# Binder substitutions against an SRPBCC family protein

The target is an SRPBCC family protein from Alteromonadales.

Target sequence: MILITIKQTLNAQPKQIISTLLDHQQLHRFFNAKFTLLQAQNEGQIEGGKGSVRQVKIGKITFSEQIISADQNQISYQIVGDKPVANHRGDIYLTANKDINTLVTELNYCISCSAPWWMPNALLKYVITKDITQALNNLNNYFLAGKV

Starting minibinder sequence: SIVDELRKAADNLVEALRTGPLTPEAQPHVIFFETTFDYMIEGFGVTPEEEARILEHKEAVEKAVREAKAAQQ

The two are predicted to dock like this:
């Protein structure tokens, strides 16, 4: 079992960050993967929120993720179906800075999973950490360029 | 080093492929290894020396896959 925690300051409000991250089929703008929406959110949920299922393709690897919960300040998701990694879960938490009246949000991204028997934990942790860090940088650059 | 961790992954897969036939269950693991290799080369900015070492490990896995397939037929 590996646990990864990445913290990043984003130049956007939580609502904007959540709506951008739940725009599943446009996530290739930030993540080095292709995203296809397989199932929309459950009735009564926010757009792209709980119950949504997306296919993720990274090179020749294809797997599906389901959004377990989502609201104005958090997204939780997990891999569904058969995968080379086990017990994968992603959790994103947002905290707006209200004291300085700025348009910044603290993002905390937590990932847990188990590497397959042939793969050293350090290798998997390195690859995931690099991937998510680059994606969060791309996301912040997107917000900075958009000027909201 | 992270190159050494990739070598360990490759060695584990090569040993598994040599000690048993390639099975449908094993194929996703080979694909995952190859995807990880491609990601490191394209995404992380390795030195020429690191790239050469990484390529040797990929080639070892590919050779083991070919040998396992030949043994099935």
């Amino acid at each position: 079992m590996i646990l990864i925690t990445i913290k990043q300051t984003l130049n956007a409000q939580p609502k904007q960050i959540i709506s951008t991250l739940l725009d599943h089929q446009q996530l290739h703008r930030f993540f080095n993967a292709k995203f296809t929406l397989l199932q929309a959110q459950n009735e009564g949920q926010i757009e792209g929120g709980k119950g949504s299922v997306r296919q993720v393709k990274i090179g020749k690897i294809t797997f599906s993720e389901q959004i377990i919960s989502a609201d104005q300040n958090q997204i939780s998701y997990q891999i569904v179906g058969d995968k080379p990694v086990a017990n994968h879960r992603g959790d994103i938490y947002l905290t707006a800075n209200k004291d300085i009246n700025t348009l910044v949000t603290e993002l905390n991204y937590c990932i847990s999973c188990s590497a397959p028997w042939w793969m050293p934990n350090a290798l998997l942790k390195y690859v995931i950490t690099k991937d998510i860090t680059q994606a969060l940088n791309n996301l912040n650059n997107y917000f900075l360029a958009g000027k909201v | 080093s992270i190159v050494d961790e990739l070598r360990k992954a490759a060695d584990n897969l090569v040993e598994a492929l040599r000690t048993g036939p390639l099975t449908p269950e094993a194929q996703p693991h080979v694909i995952f290894f190859e995807t990880t290799f491609d990601y490191m080369i394209e995404g992380f900015g390795v030195t020429p020396e690191e790239e050469a070492r990484i390529l040797e490990h990929k080639e070892a896995v590919e050779k083991a896959v070919r040998e396992a397939k030949a043994a099935q037929q």

All structures here are computed models, and every outcome is predicted from them rather than measured.

## Step 1

What does Glu5Val, in the binder's first helix, do to the starting design?

Prediction: It ranks far worse, so the start remains the baseline. Glu5 lies against target Ala122 and Leu123; valine keeps both and adds Pro120. These contacts do not explain the drop, though valine's low helix propensity may contribute.

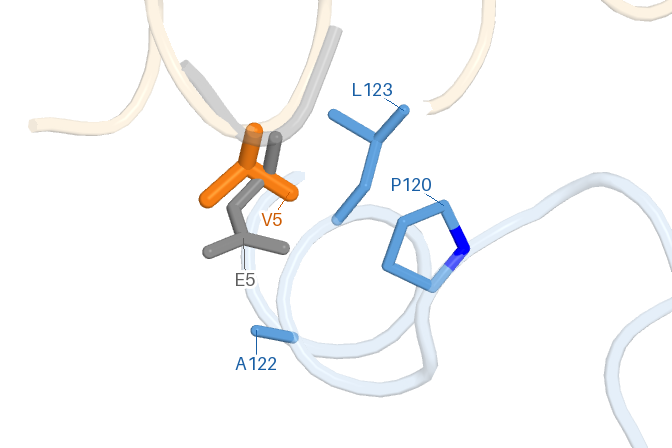
Glu5Val with target Pro120, Ala122 and Leu123, showing the old side chain in gray, the new in orange and the target's residues in blue. These views use one predicted model apiece and draw its polar contacts as dashes; the text counts only contacts that most of the models share.

## Step 2

How does Phe33Tyr, in the binder's second helix, compare?

Prediction: It ranks lower and is dropped. Either ring rests against target Trp118. The added hydroxyl may be poorly accommodated, since burying a polar group without a partner is costly.

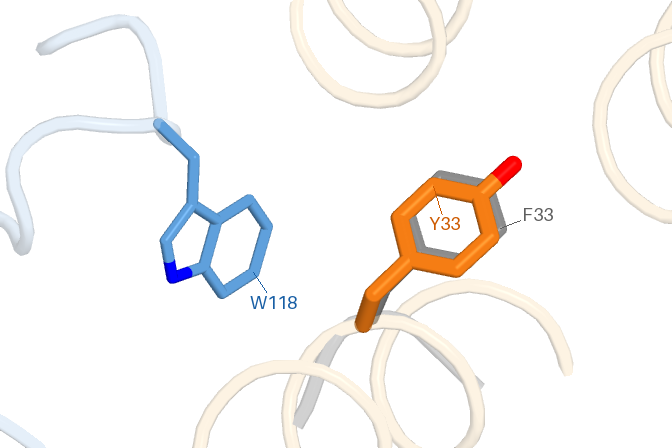
Phe33Tyr beside target Trp118.

## Step 3

What follows from His29Phe in the second helix?

Prediction: The variant is predicted to bind far worse, and histidine stays. His29 both touches target Trp118 and hydrogen-bonds to it, a bond phenylalanine's ring cannot make. That loss is a plausible cause, but the modelled complex is too uncertain to show the new contacts.

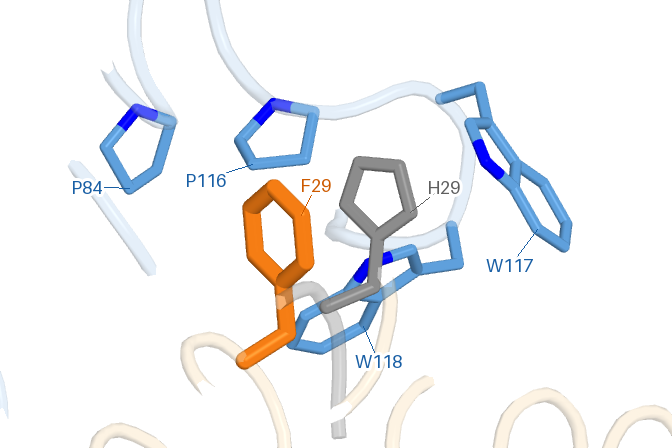
His29Phe with target Pro84, Pro116, Trp117 and Trp118.

## Step 4

How does Thr35Asp, midway along the second helix, fare?

Prediction: It underperforms in silico and is set aside. Thr35 sits against target Ile58 and Ile61. Aspartate leaves Ile58, contacts Gly59, Lys60 and Ile61, and hydrogen-bonds to the backbone of the last two. The new bonds apparently do not repay the cost of putting a charge beside nonpolar side chains.

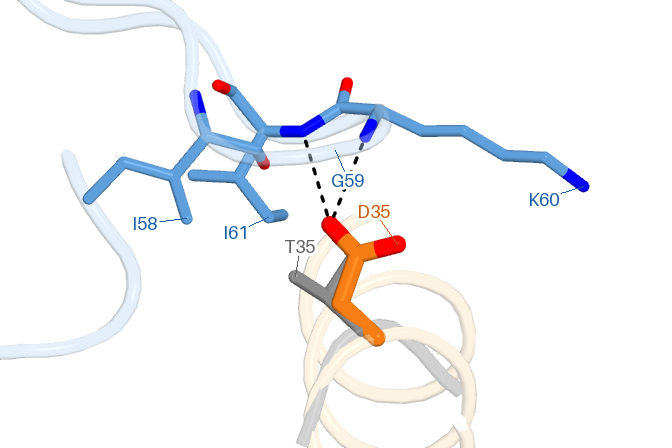
Thr35Asp with target Ile58, Gly59, Lys60 and Ile61.

## Step 5

What is the effect of Asn12Val in the first helix?

Prediction: The substitution is computed to be unfavorable and is not kept. Asn12 touches target Trp118 and hydrogen-bonds to its backbone. Valine loses the bond while contacting Trp117 and Trp118, and binder His29 also reaches Trp117. The hydrogen bond seems worth more than the extra packing.

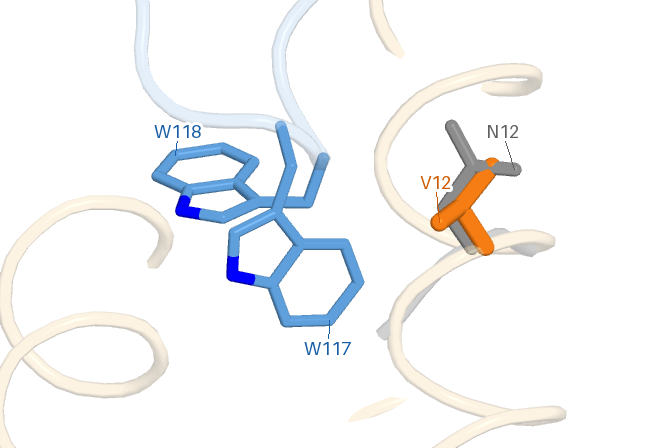
Asn12Val beside target Trp117 and Trp118.

## Step 6

How does Phe32Tyr/Phe44His, in the second helix and the following loop, rank?

Prediction: The pair ranks worse, leaving the baseline unchanged. Phe32 nestles among target Ile61, Pro84, Val85, Pro116, Trp118 and Met119; tyrosine retains only Ile61, Pro84 and Trp118. Binder Phe44 covers target Tyr126, Val127 and Lys130, whereas histidine finds no lasting contact. Despite gains elsewhere, such as binder Met40 meeting target Tyr126, either more polar ring could be responsible.

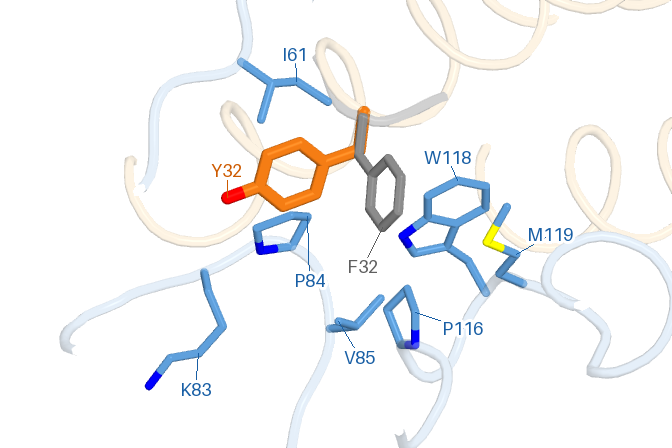
Phe32Tyr with target Ile61, Lys83, Pro84, Val85, Pro116, Trp118 and Met119.

## Step 7

What happens with Asn12Tyr in the first helix?

Prediction: It ranks far lower, and asparagine stays. Tyrosine still touches target Trp118 but loses the backbone hydrogen bond, and binder Glu5 parts from target Leu123. Together with Asn12Val, this suggests that the position needs a short polar side chain able to reach that backbone.

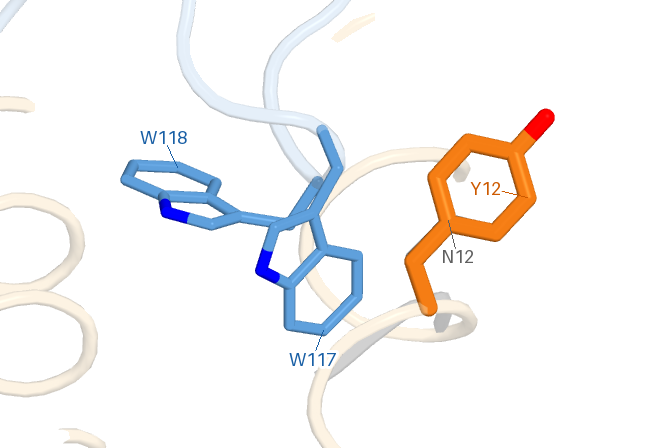
Asn12Tyr beside target Trp117 and Trp118.

## Step 8

How does Tyr39Leu, late in the second helix, compare?

Prediction: It is predicted to bind better and becomes the baseline. Tyr39 contacts target Asn32, Val127 and Asp131, hydrogen-bonding to the last; leucine instead meets target Ile58. Binder Met40 now touches target Tyr126, binder Phe44 reaches target Asp131, and the backbone of binder Gly43 hydrogen-bonds to target Gln134. The smaller side chain may let this region settle against the target's helix.

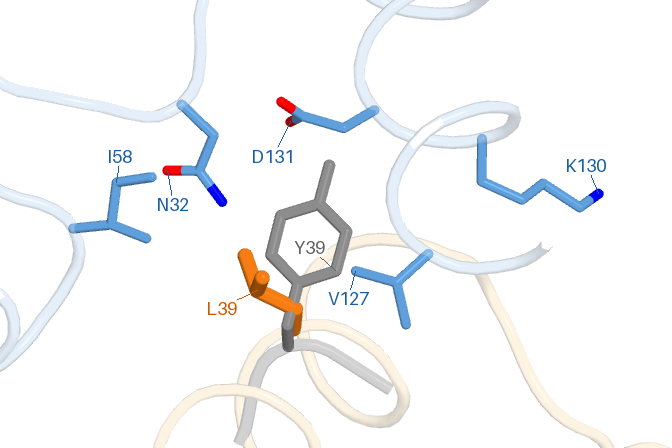
Tyr39Leu with target Asn32, Ile58, Val127, Lys130 and Asp131.

## Step 9

What does Ile2Phe/Phe32Tyr, spanning the first and second helices, do?

Prediction: It underperforms by a wide margin in silico and is discarded. At binder position 2, phenylalanine keeps target Tyr126 but loses Leu123. Binder Tyr32 again gives up target Val85, Pro116 and Met119. Binder Thr36 and Phe44 also lose target Leu123 and Tyr126, respectively. Looser hydrophobic packing may explain the result, but neither substitution is isolated.

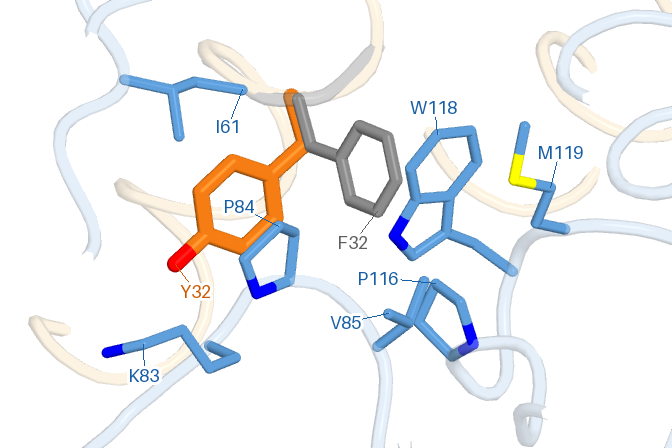
Phe32Tyr among target Ile61, Lys83, Pro84, Val85, Pro116, Trp118 and Met119.

## Step 10

How does Ala9Phe, in the first helix, fare?

Prediction: It ranks far worse, so alanine remains. Ala9 touches only target Trp118, while phenylalanine adds Met119, Pro120 and Leu123. However, binder Phe32, Phe33 and Met40 lose target Pro116, Trp118 and Tyr126, respectively. The ring probably crowds a close-fitting spot at the expense of other side chains.

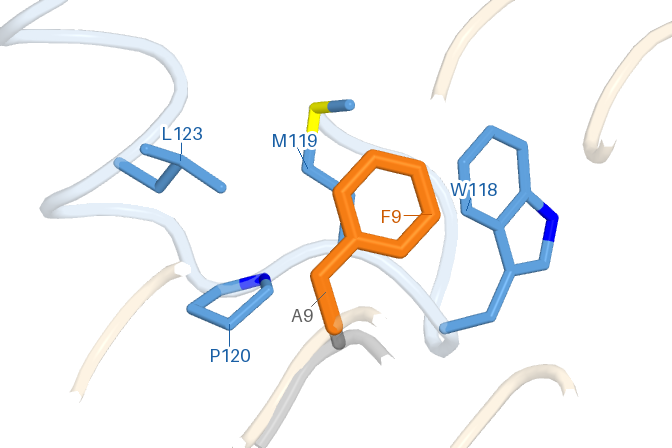
Ala9Phe with target Trp118, Met119, Pro120 and Leu123.

## Step 11

What comes of Leu13Tyr/His29Ile, in the first and second helices?

Prediction: The pair is computed to be highly unfavorable and is dropped. Both original residues touch target Trp118, and His29 hydrogen-bonds to it. The variant cannot be placed reliably on the target, so its contacts are unknown. The resemblance to His29Phe points to the missing histidine, though Leu13Tyr may contribute.

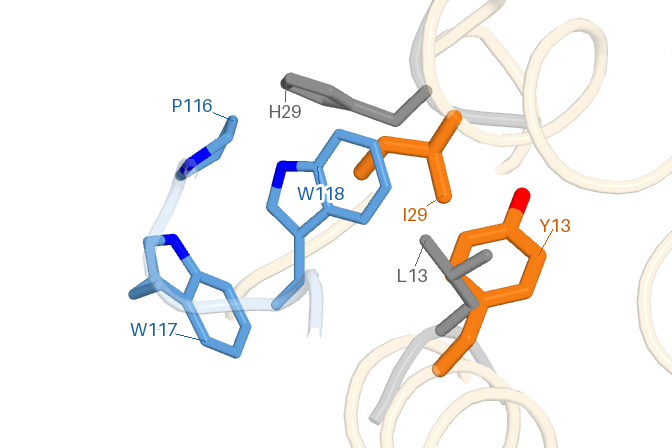
Leu13Tyr/His29Ile with target Pro116, Trp117 and Trp118.

## Step 12

Where does Leu6Trp/Phe32Ile, again in the first two helices, rank?

Prediction: It ranks about level with the baseline and is not adopted. Binder position 6 only grazes target Leu123 with either side chain. Binder Ile32 keeps target Ile61, Pro84 and Trp118 but loses Val85, Pro116 and Met119, just as tyrosine does. Unless Trp6 compensates, those losses alone are unlikely to explain steps 6 and 9; tyrosine's hydroxyl or the accompanying substitutions may matter more.

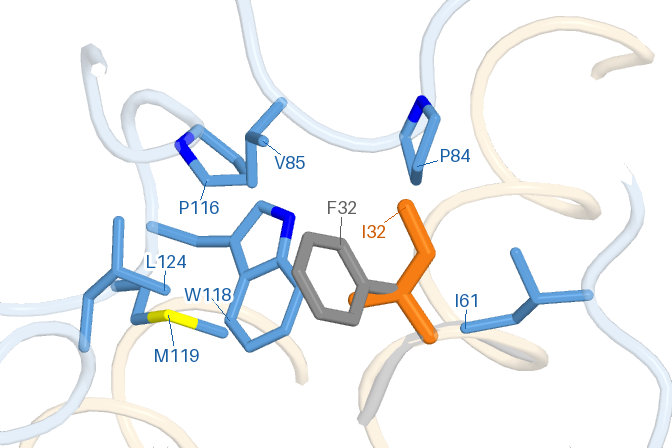
Phe32Ile with target Ile61, Pro84, Val85, Pro116, Trp118, Met119 and Leu124.

## Step 13

What is the effect of Glu5Met/Phe44Ala, in the first helix and the loop after the second?

Prediction: The variant is predicted to bind far worse, and the baseline stands. Methionine preserves Glu5's contacts with target Ala122 and Leu123. Binder Phe44 spans target Tyr126, Val127, Lys130 and Asp131, whereas alanine merely brushes Lys130. Binder Ile2 loses target Leu123, and the hydrogen bond to target Gln134 disappears. Removing the ring looks costly, although Glu5Met may share the blame.

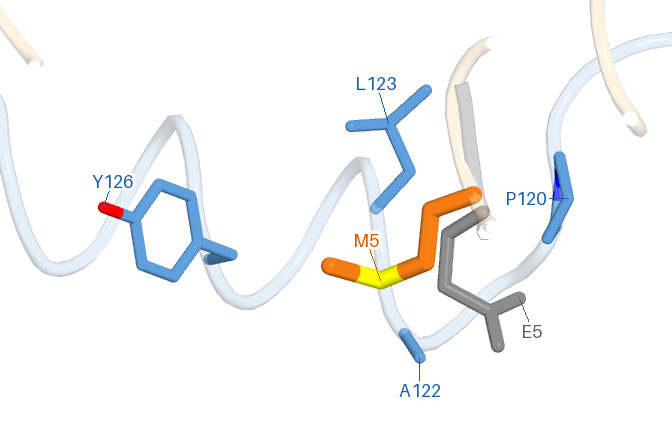
Glu5Met with target Pro120, Ala122, Leu123 and Tyr126.

## Step 14

How does Ala9Leu, in the first helix, compare?

Prediction: It ranks far lower and is not kept. Leucine adds target Pro120 and Leu123 to alanine's contact with Trp118, and binder Glu34 gains a salt bridge to target Lys60. Yet binder Leu13, Ala16 and Phe32 lose target Trp118, Trp117 and Val85, respectively. As with phenylalanine, bulk here appears to disturb the surrounding fit.

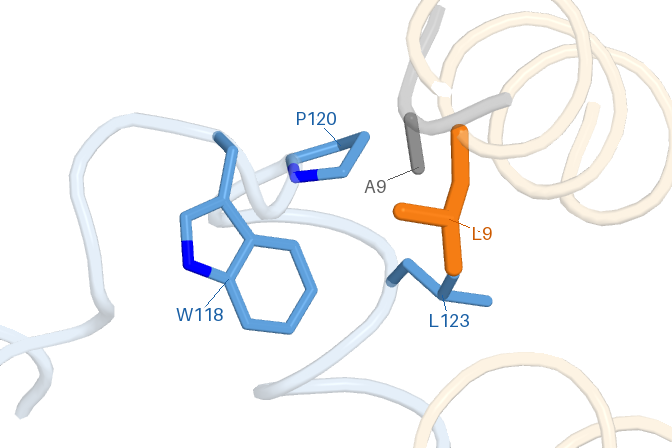
Ala9Leu with target Trp118, Pro120 and Leu123.

## Step 15

What does Ile31Asp/Gly43His, both in the second helix, do?

Prediction: The pair outperforms the baseline in silico and is carried forward. Aspartate touches target Lys60 as isoleucine does, but offers a complementary charge. Histidine keeps glycine's backbone hydrogen bond to target Gln134 and also touches and hydrogen-bonds to target Asn32. Elsewhere, binder Glu34 forms a salt bridge with target Lys60, binder Thr35 hydrogen-bonds to the backbone of target Ile58, and binder Leu6 settles against target Leu123. Either substitution, or both, could supply the gain.

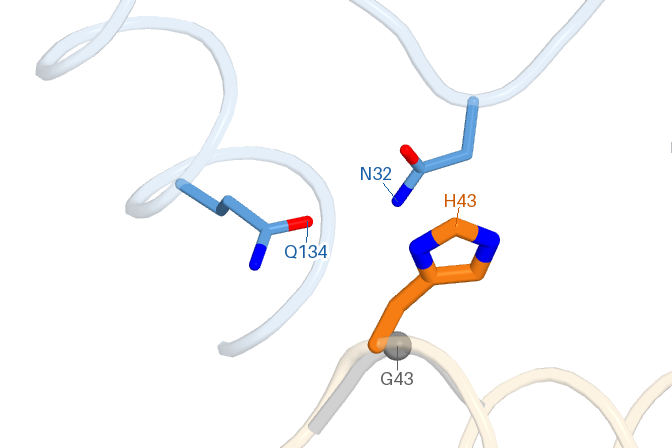
Gly43His beside target Asn32 and Gln134.

## Step 16

How does Glu34Met, in the second helix, fare?

Prediction: It is computed to be roughly neutral, and glutamate stays. The salt bridge to target Lys60 disappears, and methionine makes no persistent contact. The bridge may add little, perhaps because water competes for the charges or because binder Asp31 is already near that lysine.

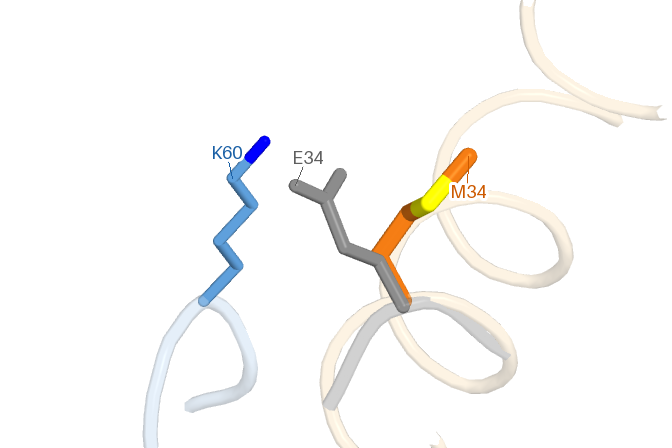
Glu34Met beside target Lys60.

## Step 17

What follows from Ala26Leu/Pro28Asp, early in the second helix?

Prediction: The variant ranks higher and becomes the baseline. Neither original residue contacts the target consistently. Leucine now rests on target Trp117, aspartate forms a salt bridge with target Lys83, and binder His29 gains contact with Trp117. The pair seems to extend the interface with well-matched chemistry, though its contributions cannot be separated.

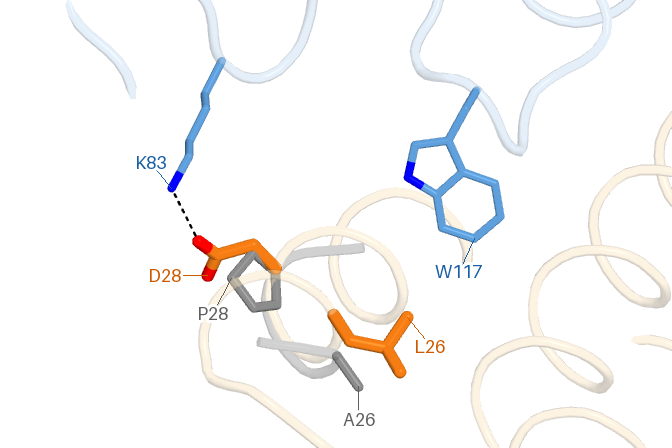
Ala26Leu/Pro28Asp with target Lys83 and Trp117.

## Step 18

Where does Glu5Trp/Ala9Leu, both in the first helix, rank?

Prediction: It ranks far worse and is discarded. At binder position 5, tryptophan keeps target Ala122 but trades Leu123 for Pro120. Binder Leu9, like alanine, touches only target Trp118. Binder Asn12 loses its contact and hydrogen bond with Trp118, and binder Lys8 leaves target Pro120. The added bulk may displace the helix; Ala9Leu is already unfavorable alone, so tryptophan's share is unclear.

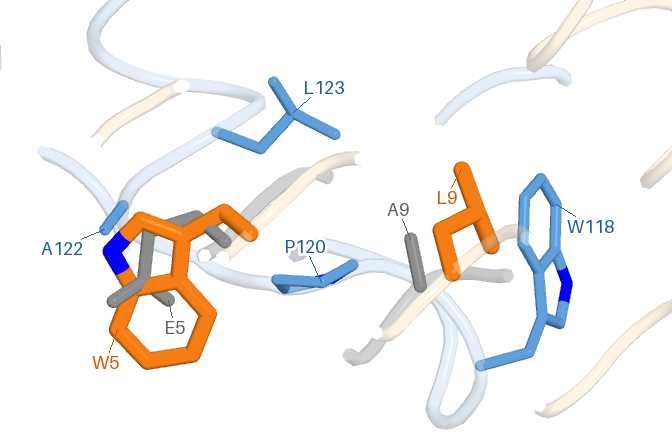
Glu5Trp/Ala9Leu with target Trp118, Pro120, Ala122 and Leu123.

## What this target wants from a binder

The best design overall is that of step 17. It carries Ala26Leu/Pro28Asp/Ile31Asp/Tyr39Leu/Gly43His, ranks far better than the start and has a confidently modelled interface.

Final sequence: SIVDELRKAADNLVEALRTGPLTPELQDHVDFFETTFDLMIEHFGVTPEEEARILEHKEAVEKAVREAKAAQQ

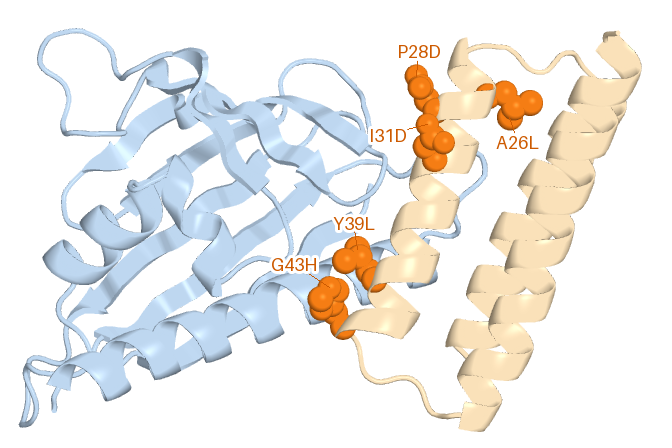
The whole final complex, with the target in pale blue, the binder in pale orange and the side chains that differ from the start as orange spheres.

The predictions favor a close fit around target Trp117 and Trp118. On the binder, that means a small Ala9, hydrogen-bonding side chains at Asn12 and His29, and nonpolar support from Leu13, Ala16, Phe32 and Phe33. Isoleucine appears tolerable at position 32, at least alongside Leu6Trp.

Along the target helix running through Leu123 and Tyr126, they favor keeping binder Ile2, Glu5 and the large nonpolar ring of Phe44, although positions 2 and 44 are changed only in pairs. Near target Ile58, they prefer threonine to aspartate at binder position 35 and leucine to tyrosine at 39. At the edges, the favored pairs place binder Leu26 on target Trp117, acidic binder residues 28 and 31 by target Lys83 and Lys60, and binder His43 within hydrogen-bonding reach of target Asn32.

The predictions disfavor bulk at binder position 9, loss of the hydrogen bonds at 12 and 29, valine at 5, and a ring hydroxyl at 33 and possibly 32. A side chain that touches more of the target can still rank lower, so each substitution is best judged along with its effect on the rest of the interface.